Fitting a nanobody to a DUF3768 domain

How does one protein take hold of a surface where strands, helices and loops meet? Backbone groups, greasy side chains and charges sit close together at such a site, and any polar group that gives up its water needs a new partner. That was the problem posed by our target, a DUF3768 domain-containing protein from Alphaproteobacteria.

The target sequence was: MDEDSVTKIRQLNDHARCNFADCQIVLTRAVQKLENLDCLFTQIQQFDVFTQANDPYGEHDFGSLRFAGETIFWKIDYYDLDRRNHSPDPSDPNVTARVLTIMLGEEY

The starting nanobody was: QVQLQESGGGLVQAGGSLRLSCAASGIITGIKAMAWYRQTPGKQRERIAIITDDGSKDYVDSVKGRFTISRDDAKNTMYLQMNSLIPEDTAVYYCNLWLLDGELLLLFWGRGTQVTVSS

Predicted complex (target, then binder):
């Protein structure tokens, strides 16, 4: 995958996370029980602490943050449109269904 | 899958009223809540009204007494009646649907409809 494809994937992922748009947002049961979920959503949308250690391929598809005394992970996965297999081309939104899952770190 | 379509936005003078609609389509089971959010440029998206599956309603203080959320289960449509509009209500308004699927909660947002309140 060349740098232009990675840049496109990153832009699609940033769009999905920052706007909760063009993706399916999924909360695990443990996250559903947290108070102030709108505040958590805002923190995920504003997340910008990508480093070589946590984002080695530059896709912006994963992050970790502290919220309400918990470690929260968010992760974007790329599926085909039927959500049965990995996307054939994550840089192409016409063949990709993005899912952003919000979970406790212990659930990862 | 589930799709949400907002309508009813537009330009209105201060003191006026608008009624927003959000039509939900697709296979819809397990609705836990429906909500309206709004967002102004440079600000975070804010939930302003929510109606839960038991019919309970809640609003942020800035819209209480002026806005009313309601739903028509027969049409799978949610409404936001907005009265006594002020310029600070200018925003993109998004409808939001919470579906329970087993142990997972699935959230859907619409594409938004612009509301502009002129002074």
């Amino acid at each position: 995958m060349d740098e232009d494809s990675v840049t496109k994937i990153r832009q699609l992922n940033d769009h999905a996370r920052c706007n909760f748009a063009d993706c399916q947002i999924v909360l695990t049961r443990a996250v559903q029980k947290l108070e102030n979920l709108d505040c958590l959503f805002t923190q995920i949308q504003q997340f910008d602490v990508f480093t070589q250690a946590n984002d080695p391929y530059g896709e912006h598809d994963f992050g970790s943050l502290r919220f309400a005394g918990e470690t929260i992970f968010w992760k974007i996965d790329y599926y085909d449109l039927d959500r049965r297999n990995h996307s054939p081309d994550p840089s192409d939104p016409n063949v990709t269904a993005r899912v952003l899952t919000i979970m406790l770190g212990e659930e990862y | 899958q589930v799709q949400l379509q907002e309508s009813g936005g537009g330009l209105v003078q201060a003191g006026g009223s608008l009624r927003l609609s959000c039509a939900a389509s697709g296979i819809i089971t397990g609705i836990k809540a429906m909500a309206w959010y709004r967002q102004t440029p440079g600000k975070q998206r804010e939930r302003i009204a929510i109606i839960t599956d038991d019919g309970s309603k809640d609003y942020v203080d800035s819209v209480k007494g002026r806005f009313t959320i309601s739903r028509d289960d027969a049409k799978n449509t949610m409404y936001l009646q907005m009265n006594s509009l002020i310029p600070e209500d200018t925003a993109v308004y998004y409808c939001n649907l919470w579906l329970l699927d087993g142990e997972l909660l699935l959230l859907f947002w619409g594409r938004g409809t612009q509301v502009t309140v002129s002074s």

All structures here were computed, and all effects on binding were predicted from them rather than measured. Residues are numbered sequentially along each chain, not by an antibody scheme.

In the starting model, the binder's CDR3 loop lay along a target strand, with Leu105 and Leu107 forming backbone hydrogen bonds to target Leu27 and Ile25. From the binder's framework, Tyr37 and Arg47 met target Asp38, Arg45 reached the backbone of target Asn19, and Trp109 rested on target Phe20 and Ile25.

The first swap, p.Glu103Ala in CDR3, left the nanobody a weaker predicted binder. Glutamate had formed a salt bridge with target Arg29 and a backbone hydrogen bond to target Gln32. Alanine kept only the hydrogen bond, which suggested that the charge pair was useful. Glu103 stayed.

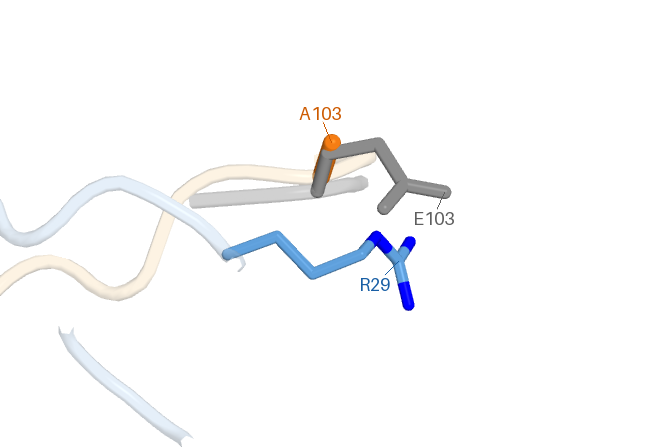
The p.Glu103Ala swap beside target Arg29, with the old side chain in gray, the new one in orange and the target in blue. Each close-up shows one of several predicted models, with close polar atoms joined by dashes; the text follows the consensus of the predictions, so the two can differ.

With p.Leu106Asn, also in CDR3, the modelled grip on the target tightened. Leucine had simply leaned against target Gln24, whereas asparagine kept that contact and added a hydrogen bond. An amide was probably a better neighbour for another amide than a hydrocarbon had been. This variant became the best design so far.

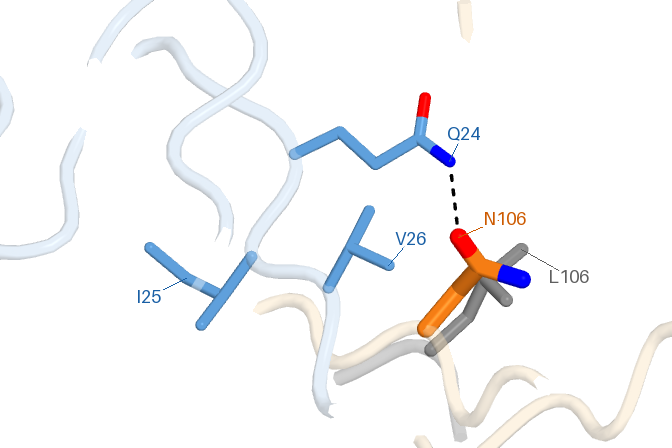
The p.Leu106Asn swap with target Gln24, Ile25 and Val26.

By the model's reckoning, the p.Leu100Arg variant bound more strongly than the best design so far, and the swap was carried forward. This CDR3 leucine had only grazed target Gln32, and arginine found no lasting partner, so the contacts did not explain the gain.

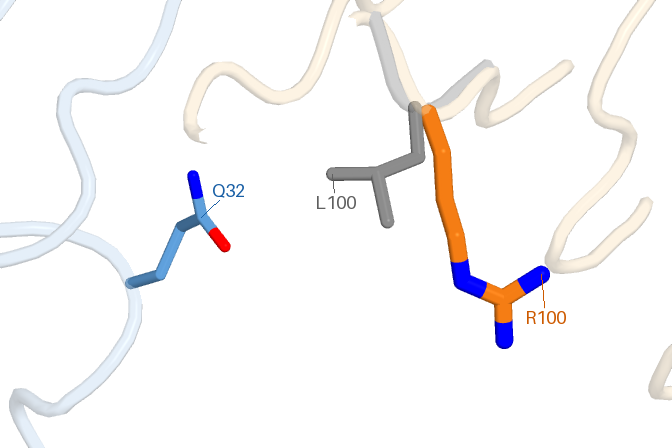
The p.Leu100Arg swap with target Gln32.

In CDR1, p.Lys32Asn weakened predicted binding and was dropped. Neither lysine nor asparagine touched the target consistently, and binder Arg100 actually gained a hydrogen bond to target Gln32. The cause of the loss was not apparent at the interface.

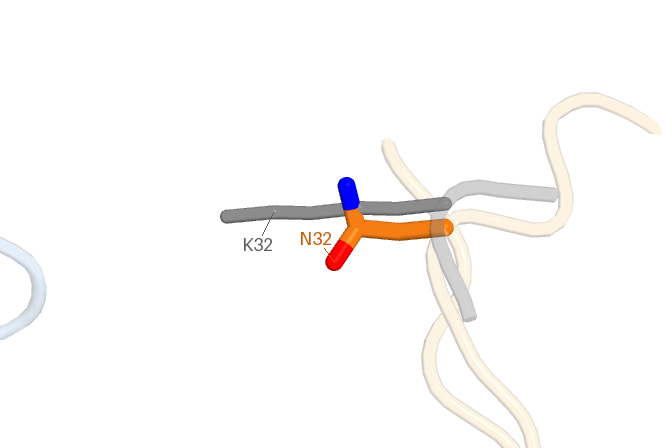
The p.Lys32Asn swap, with no target residue near enough to be drawn.

Back in CDR3, the computed grip of the p.Leu105Trp variant loosened sharply, so leucine remained. Like leucine, tryptophan paired its backbone with target Leu27 and lay against that residue and Gln32. Its neighbours shifted, however: binder Trp98 now touched target Leu27, and the backbone of binder Glu103 switched partners from target Gln32 to Arg29. The large indole may have fitted only by distorting the loop.

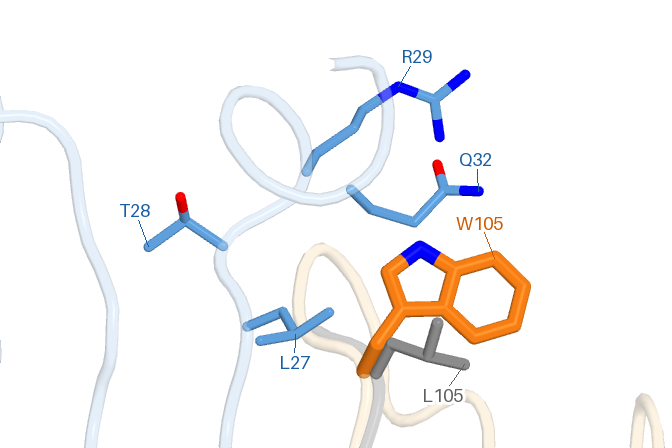
The p.Leu105Trp swap among target Leu27, Thr28, Arg29 and Gln32.

The model judged p.Phe108Thr, at the end of CDR3, weaker than the best design so far, and it was set aside. The ring had rested on target Gln24. Threonine made no stable contact, and binder Asn106 lost its hydrogen bond to that same glutamine. Perhaps the ring had helped hold the glutamine in position.

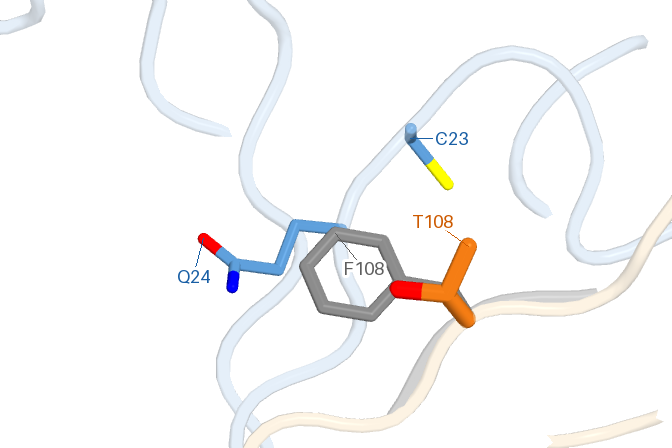
The p.Phe108Thr swap with target Cys23 and Gln24.

Next door, p.Leu107Phe left a far weaker predicted binder and was discarded. Leucine had nestled among target Ile25, Leu27 and Phe41 while its backbone paired with Ile25. With phenylalanine, the model could not settle on a reliable binding arrangement. There were thus no new contacts to interpret, although the ring may have been too bulky for this hydrophobic spot.

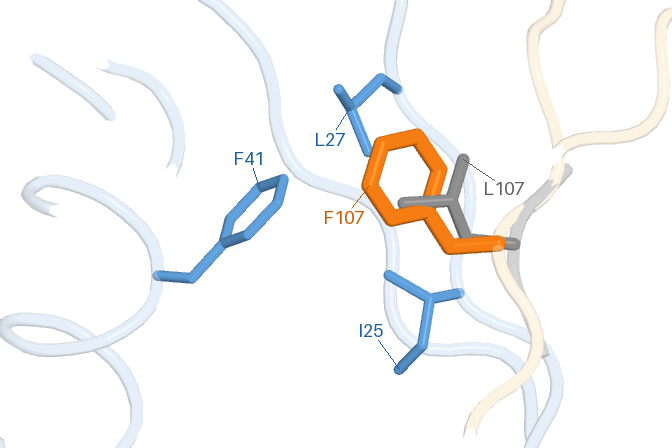
The p.Leu107Phe swap with target Ile25, Leu27 and Phe41.

The predicted grip of the p.Phe108Tyr variant neither tightened nor loosened appreciably. Tyrosine preserved the contact with target Gln24 and added a hydrogen bond to it. Taken with the threonine result, this suggested that the ring did the useful work, while the hydroxyl merely traded water for another partner. Phe108 was retained.

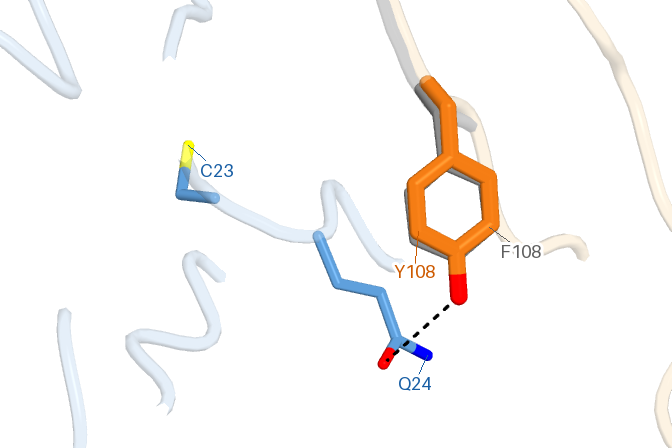
The p.Phe108Tyr swap with target Cys23 and Gln24.

In the calculations, p.Leu105Asn fell far below the best design so far and was not kept. Where leucine had lain against target Leu27 and Gln32, the asparagine variant could not be placed with confidence. The two side chains are similar in size, so the loss of hydrophobic character was the likely trouble.

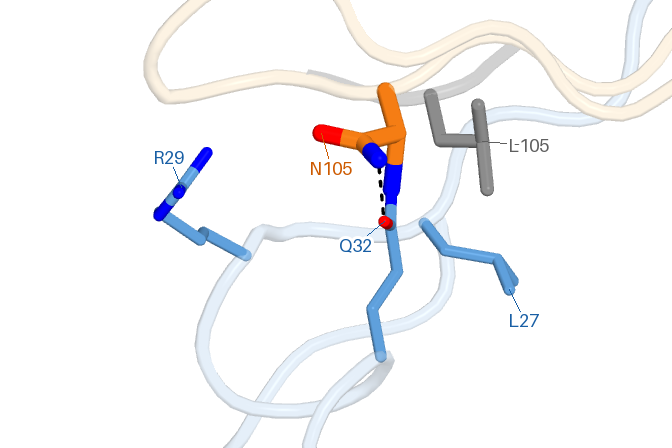
The p.Leu105Asn swap with target Leu27, Arg29 and Gln32.

The CDR3 swap p.Leu104Phe left the nanobody about as good a binder, according to the model. Both side chains lay over target Val26 and Thr28. There seemed to be room for a ring but no reward for it, and leucine stayed.

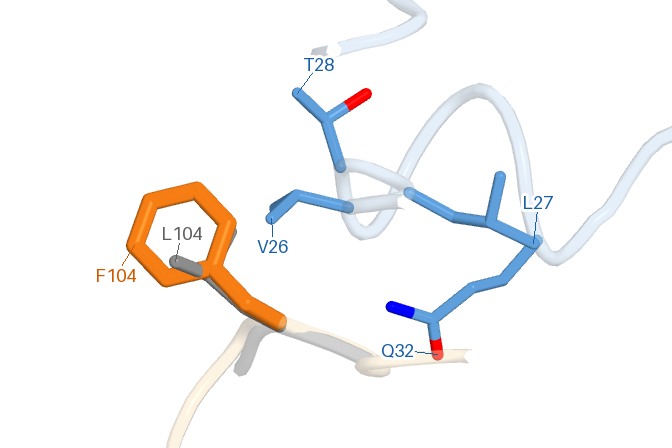
The p.Leu104Phe swap with target Val26, Leu27, Thr28 and Gln32.

With p.Leu104Tyr, the expected grip was essentially unchanged. Tyrosine covered the same Val26 and Thr28 on the target, and binder Arg100 picked up a hydrogen bond to target Gln32 without evident benefit. The swap was not adopted.

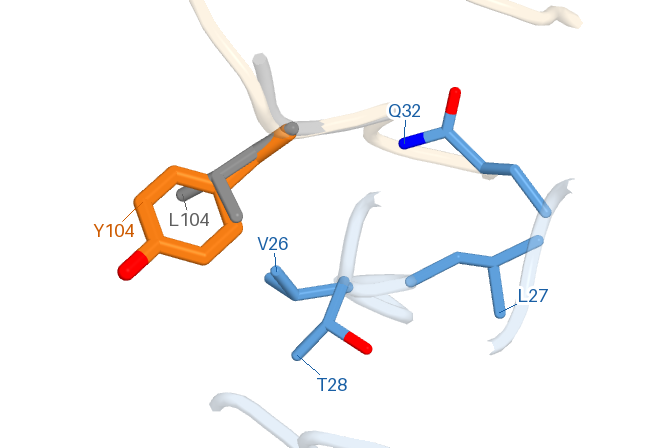
The p.Leu104Tyr swap with target Val26, Leu27, Thr28 and Gln32.

By the model's reckoning, p.Leu107Tyr bound far more weakly than the best design so far, so it went no further. Tyrosine retained leucine's backbone pairing and its contacts with target Ile25, Leu27 and Phe41. But the side chain of binder Leu105 came away from target Leu27, and binder Trp109 from target Ile25. The larger residue apparently crowded out its neighbours.

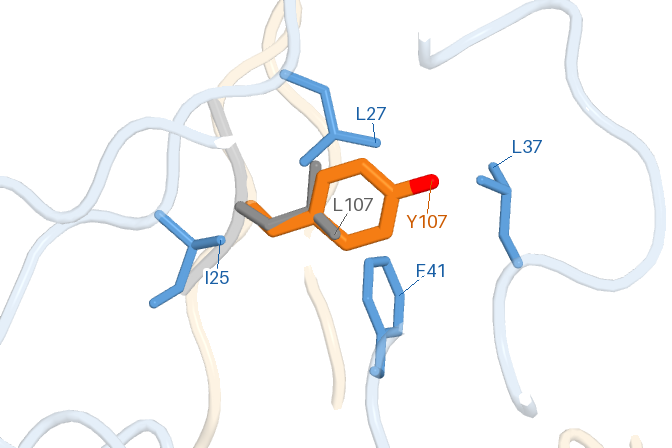
The p.Leu107Tyr swap among target Ile25, Leu27, Leu37 and Phe41.

The p.Leu105Tyr swap produced a much weaker predicted binder and was rejected. Tyrosine still touched target Gln32 and paired with the backbone of target Leu27, but no longer nestled against that leucine. Binder Trp98 and Glu103 shifted as they had with tryptophan, and binder Arg100 came close to target Arg29. Poorer packing and repulsion between positive charges may both have contributed.

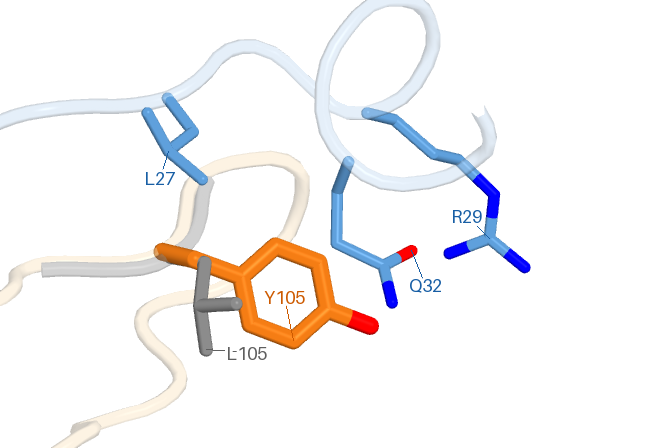
The p.Leu105Tyr swap with target Leu27, Arg29 and Gln32.

For p.Leu105Phe, the modelled grip loosened greatly, and leucine again remained. The backbone pairing survived, but the ring lay against target Arg29 and Gln32 instead of Leu27 and Gln32. The neighbouring shifts seen with tyrosine recurred, including the close approach of the arginines. Since phenylalanine has no hydroxyl, ring size and shape looked like the shared problem.

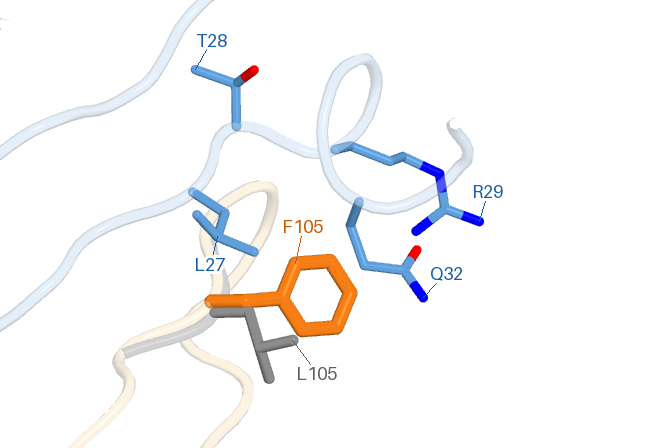
The p.Leu105Phe swap among target Leu27, Thr28, Arg29 and Gln32.

Near the start of CDR3, the p.Trp98Gln variant was computed to bind more strongly than the best design so far, and took its place. Tryptophan had only brushed target Leu37. Glutamine had no persistent target contact, and binder Tyr37 stopped resting against target Asp38. These changes did not account for the gain, though shedding a large, little-used hydrophobic group may have helped.

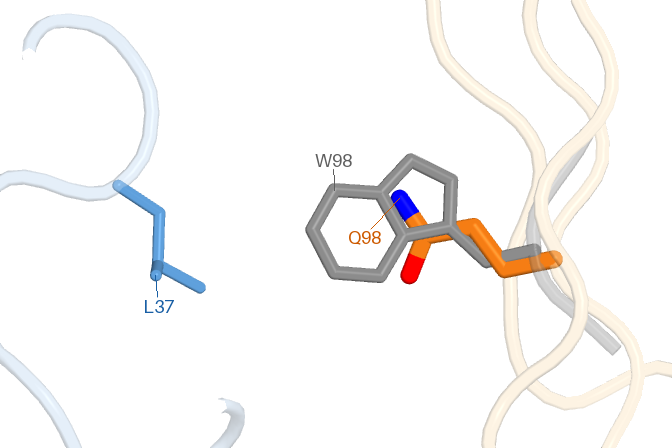
The p.Trp98Gln swap with target Leu37.

On that background, p.Leu107Asn left a far weaker predicted binder and was abandoned. No trustworthy arrangement of the complex emerged. Leucine had sat among target Ile25, Leu27 and Phe41, whose side chains offer an amide no hydrogen bonds, so burying asparagine there would presumably be costly.

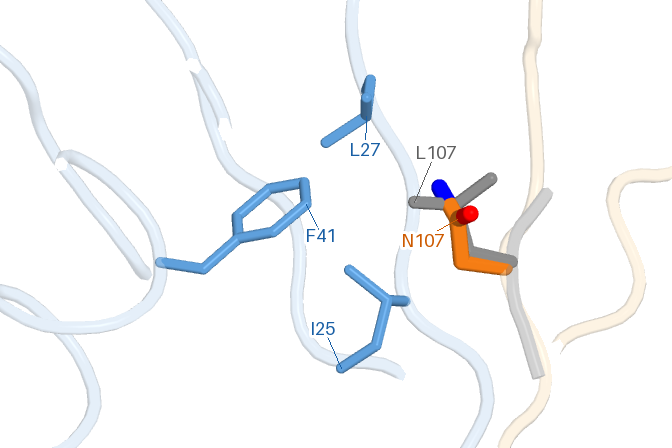
The p.Leu107Asn variant laid onto the earlier design's pose, with target Ile25, Leu27 and Phe41.

When p.Leu104Tyr was tried with binder Gln98 in place, the computed grip stayed about the same. Tyrosine again matched leucine's contacts with target Val26 and Thr28, consistent with a tolerant position, and leucine was kept.

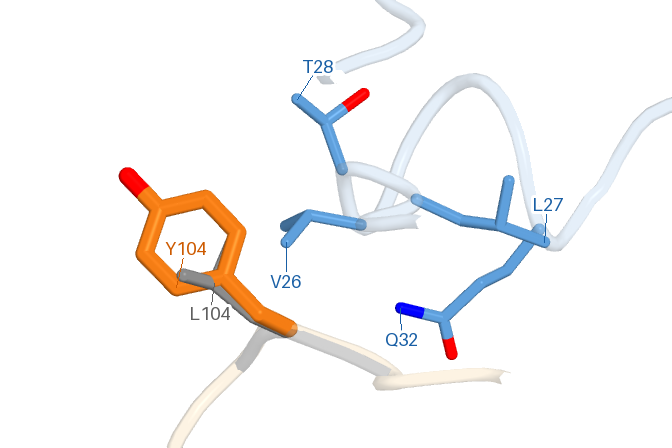
The repeated p.Leu104Tyr swap with target Val26, Leu27, Thr28 and Gln32.

The best design overall combined p.Leu106Asn, p.Leu100Arg and p.Trp98Gln. It was predicted to bind far better than the starting nanobody, and its interface was modelled with confidence.

Its sequence was: QVQLQESGGGLVQAGGSLRLSCAASGIITGIKAMAWYRQTPGKQRERIAIITDDGSKDYVDSVKGRFTISRDDAKNTMYLQMNSLIPEDTAVYYCNLQLRDGELLNLFWGRGTQVTVSS

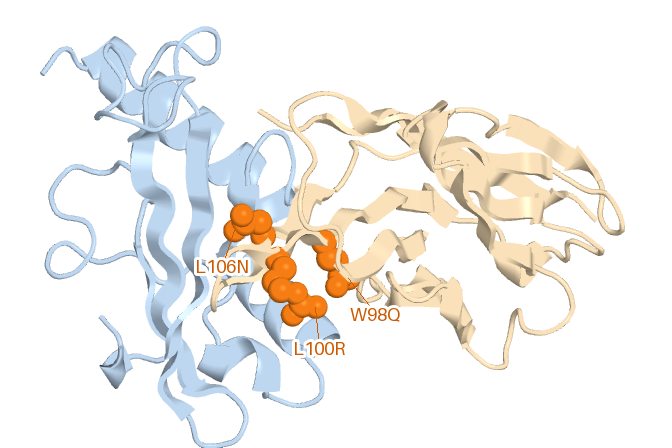
The whole final complex, with the target in pale blue, the binder in pale orange and the side chains that differ from the start as orange spheres.

So what did this target want? The predictions favored a CDR3 paired backbone to backbone with the target strand and anchored by Leu105 and Leu107, the former against target Leu27 and Gln32, the latter among target Ile25, Leu27 and Phe41. Around these anchors, they favored an acidic residue at binder position 103 for target Arg29, and an amide at 106 and an aromatic ring at 108 for target Gln24. Binder position 104 accepted leucine, phenylalanine or tyrosine, while peripheral positions 98 and 100 did better with glutamine and arginine, for uncertain reasons.

The binder's framework supplied contacts that no swap tested: Arg45 with target Asn19, Trp109 with target Phe20, Ile25 and Phe41, and Arg111 with target Asp22. The predictions argued against stripping the charge from binder position 103 or the ring from 108, and against asparagine in place of binder Lys32. Above all, they disfavored aromatic rings or asparagine at 105 and 107, where the target appeared to need both the greasiness and the shape of leucine.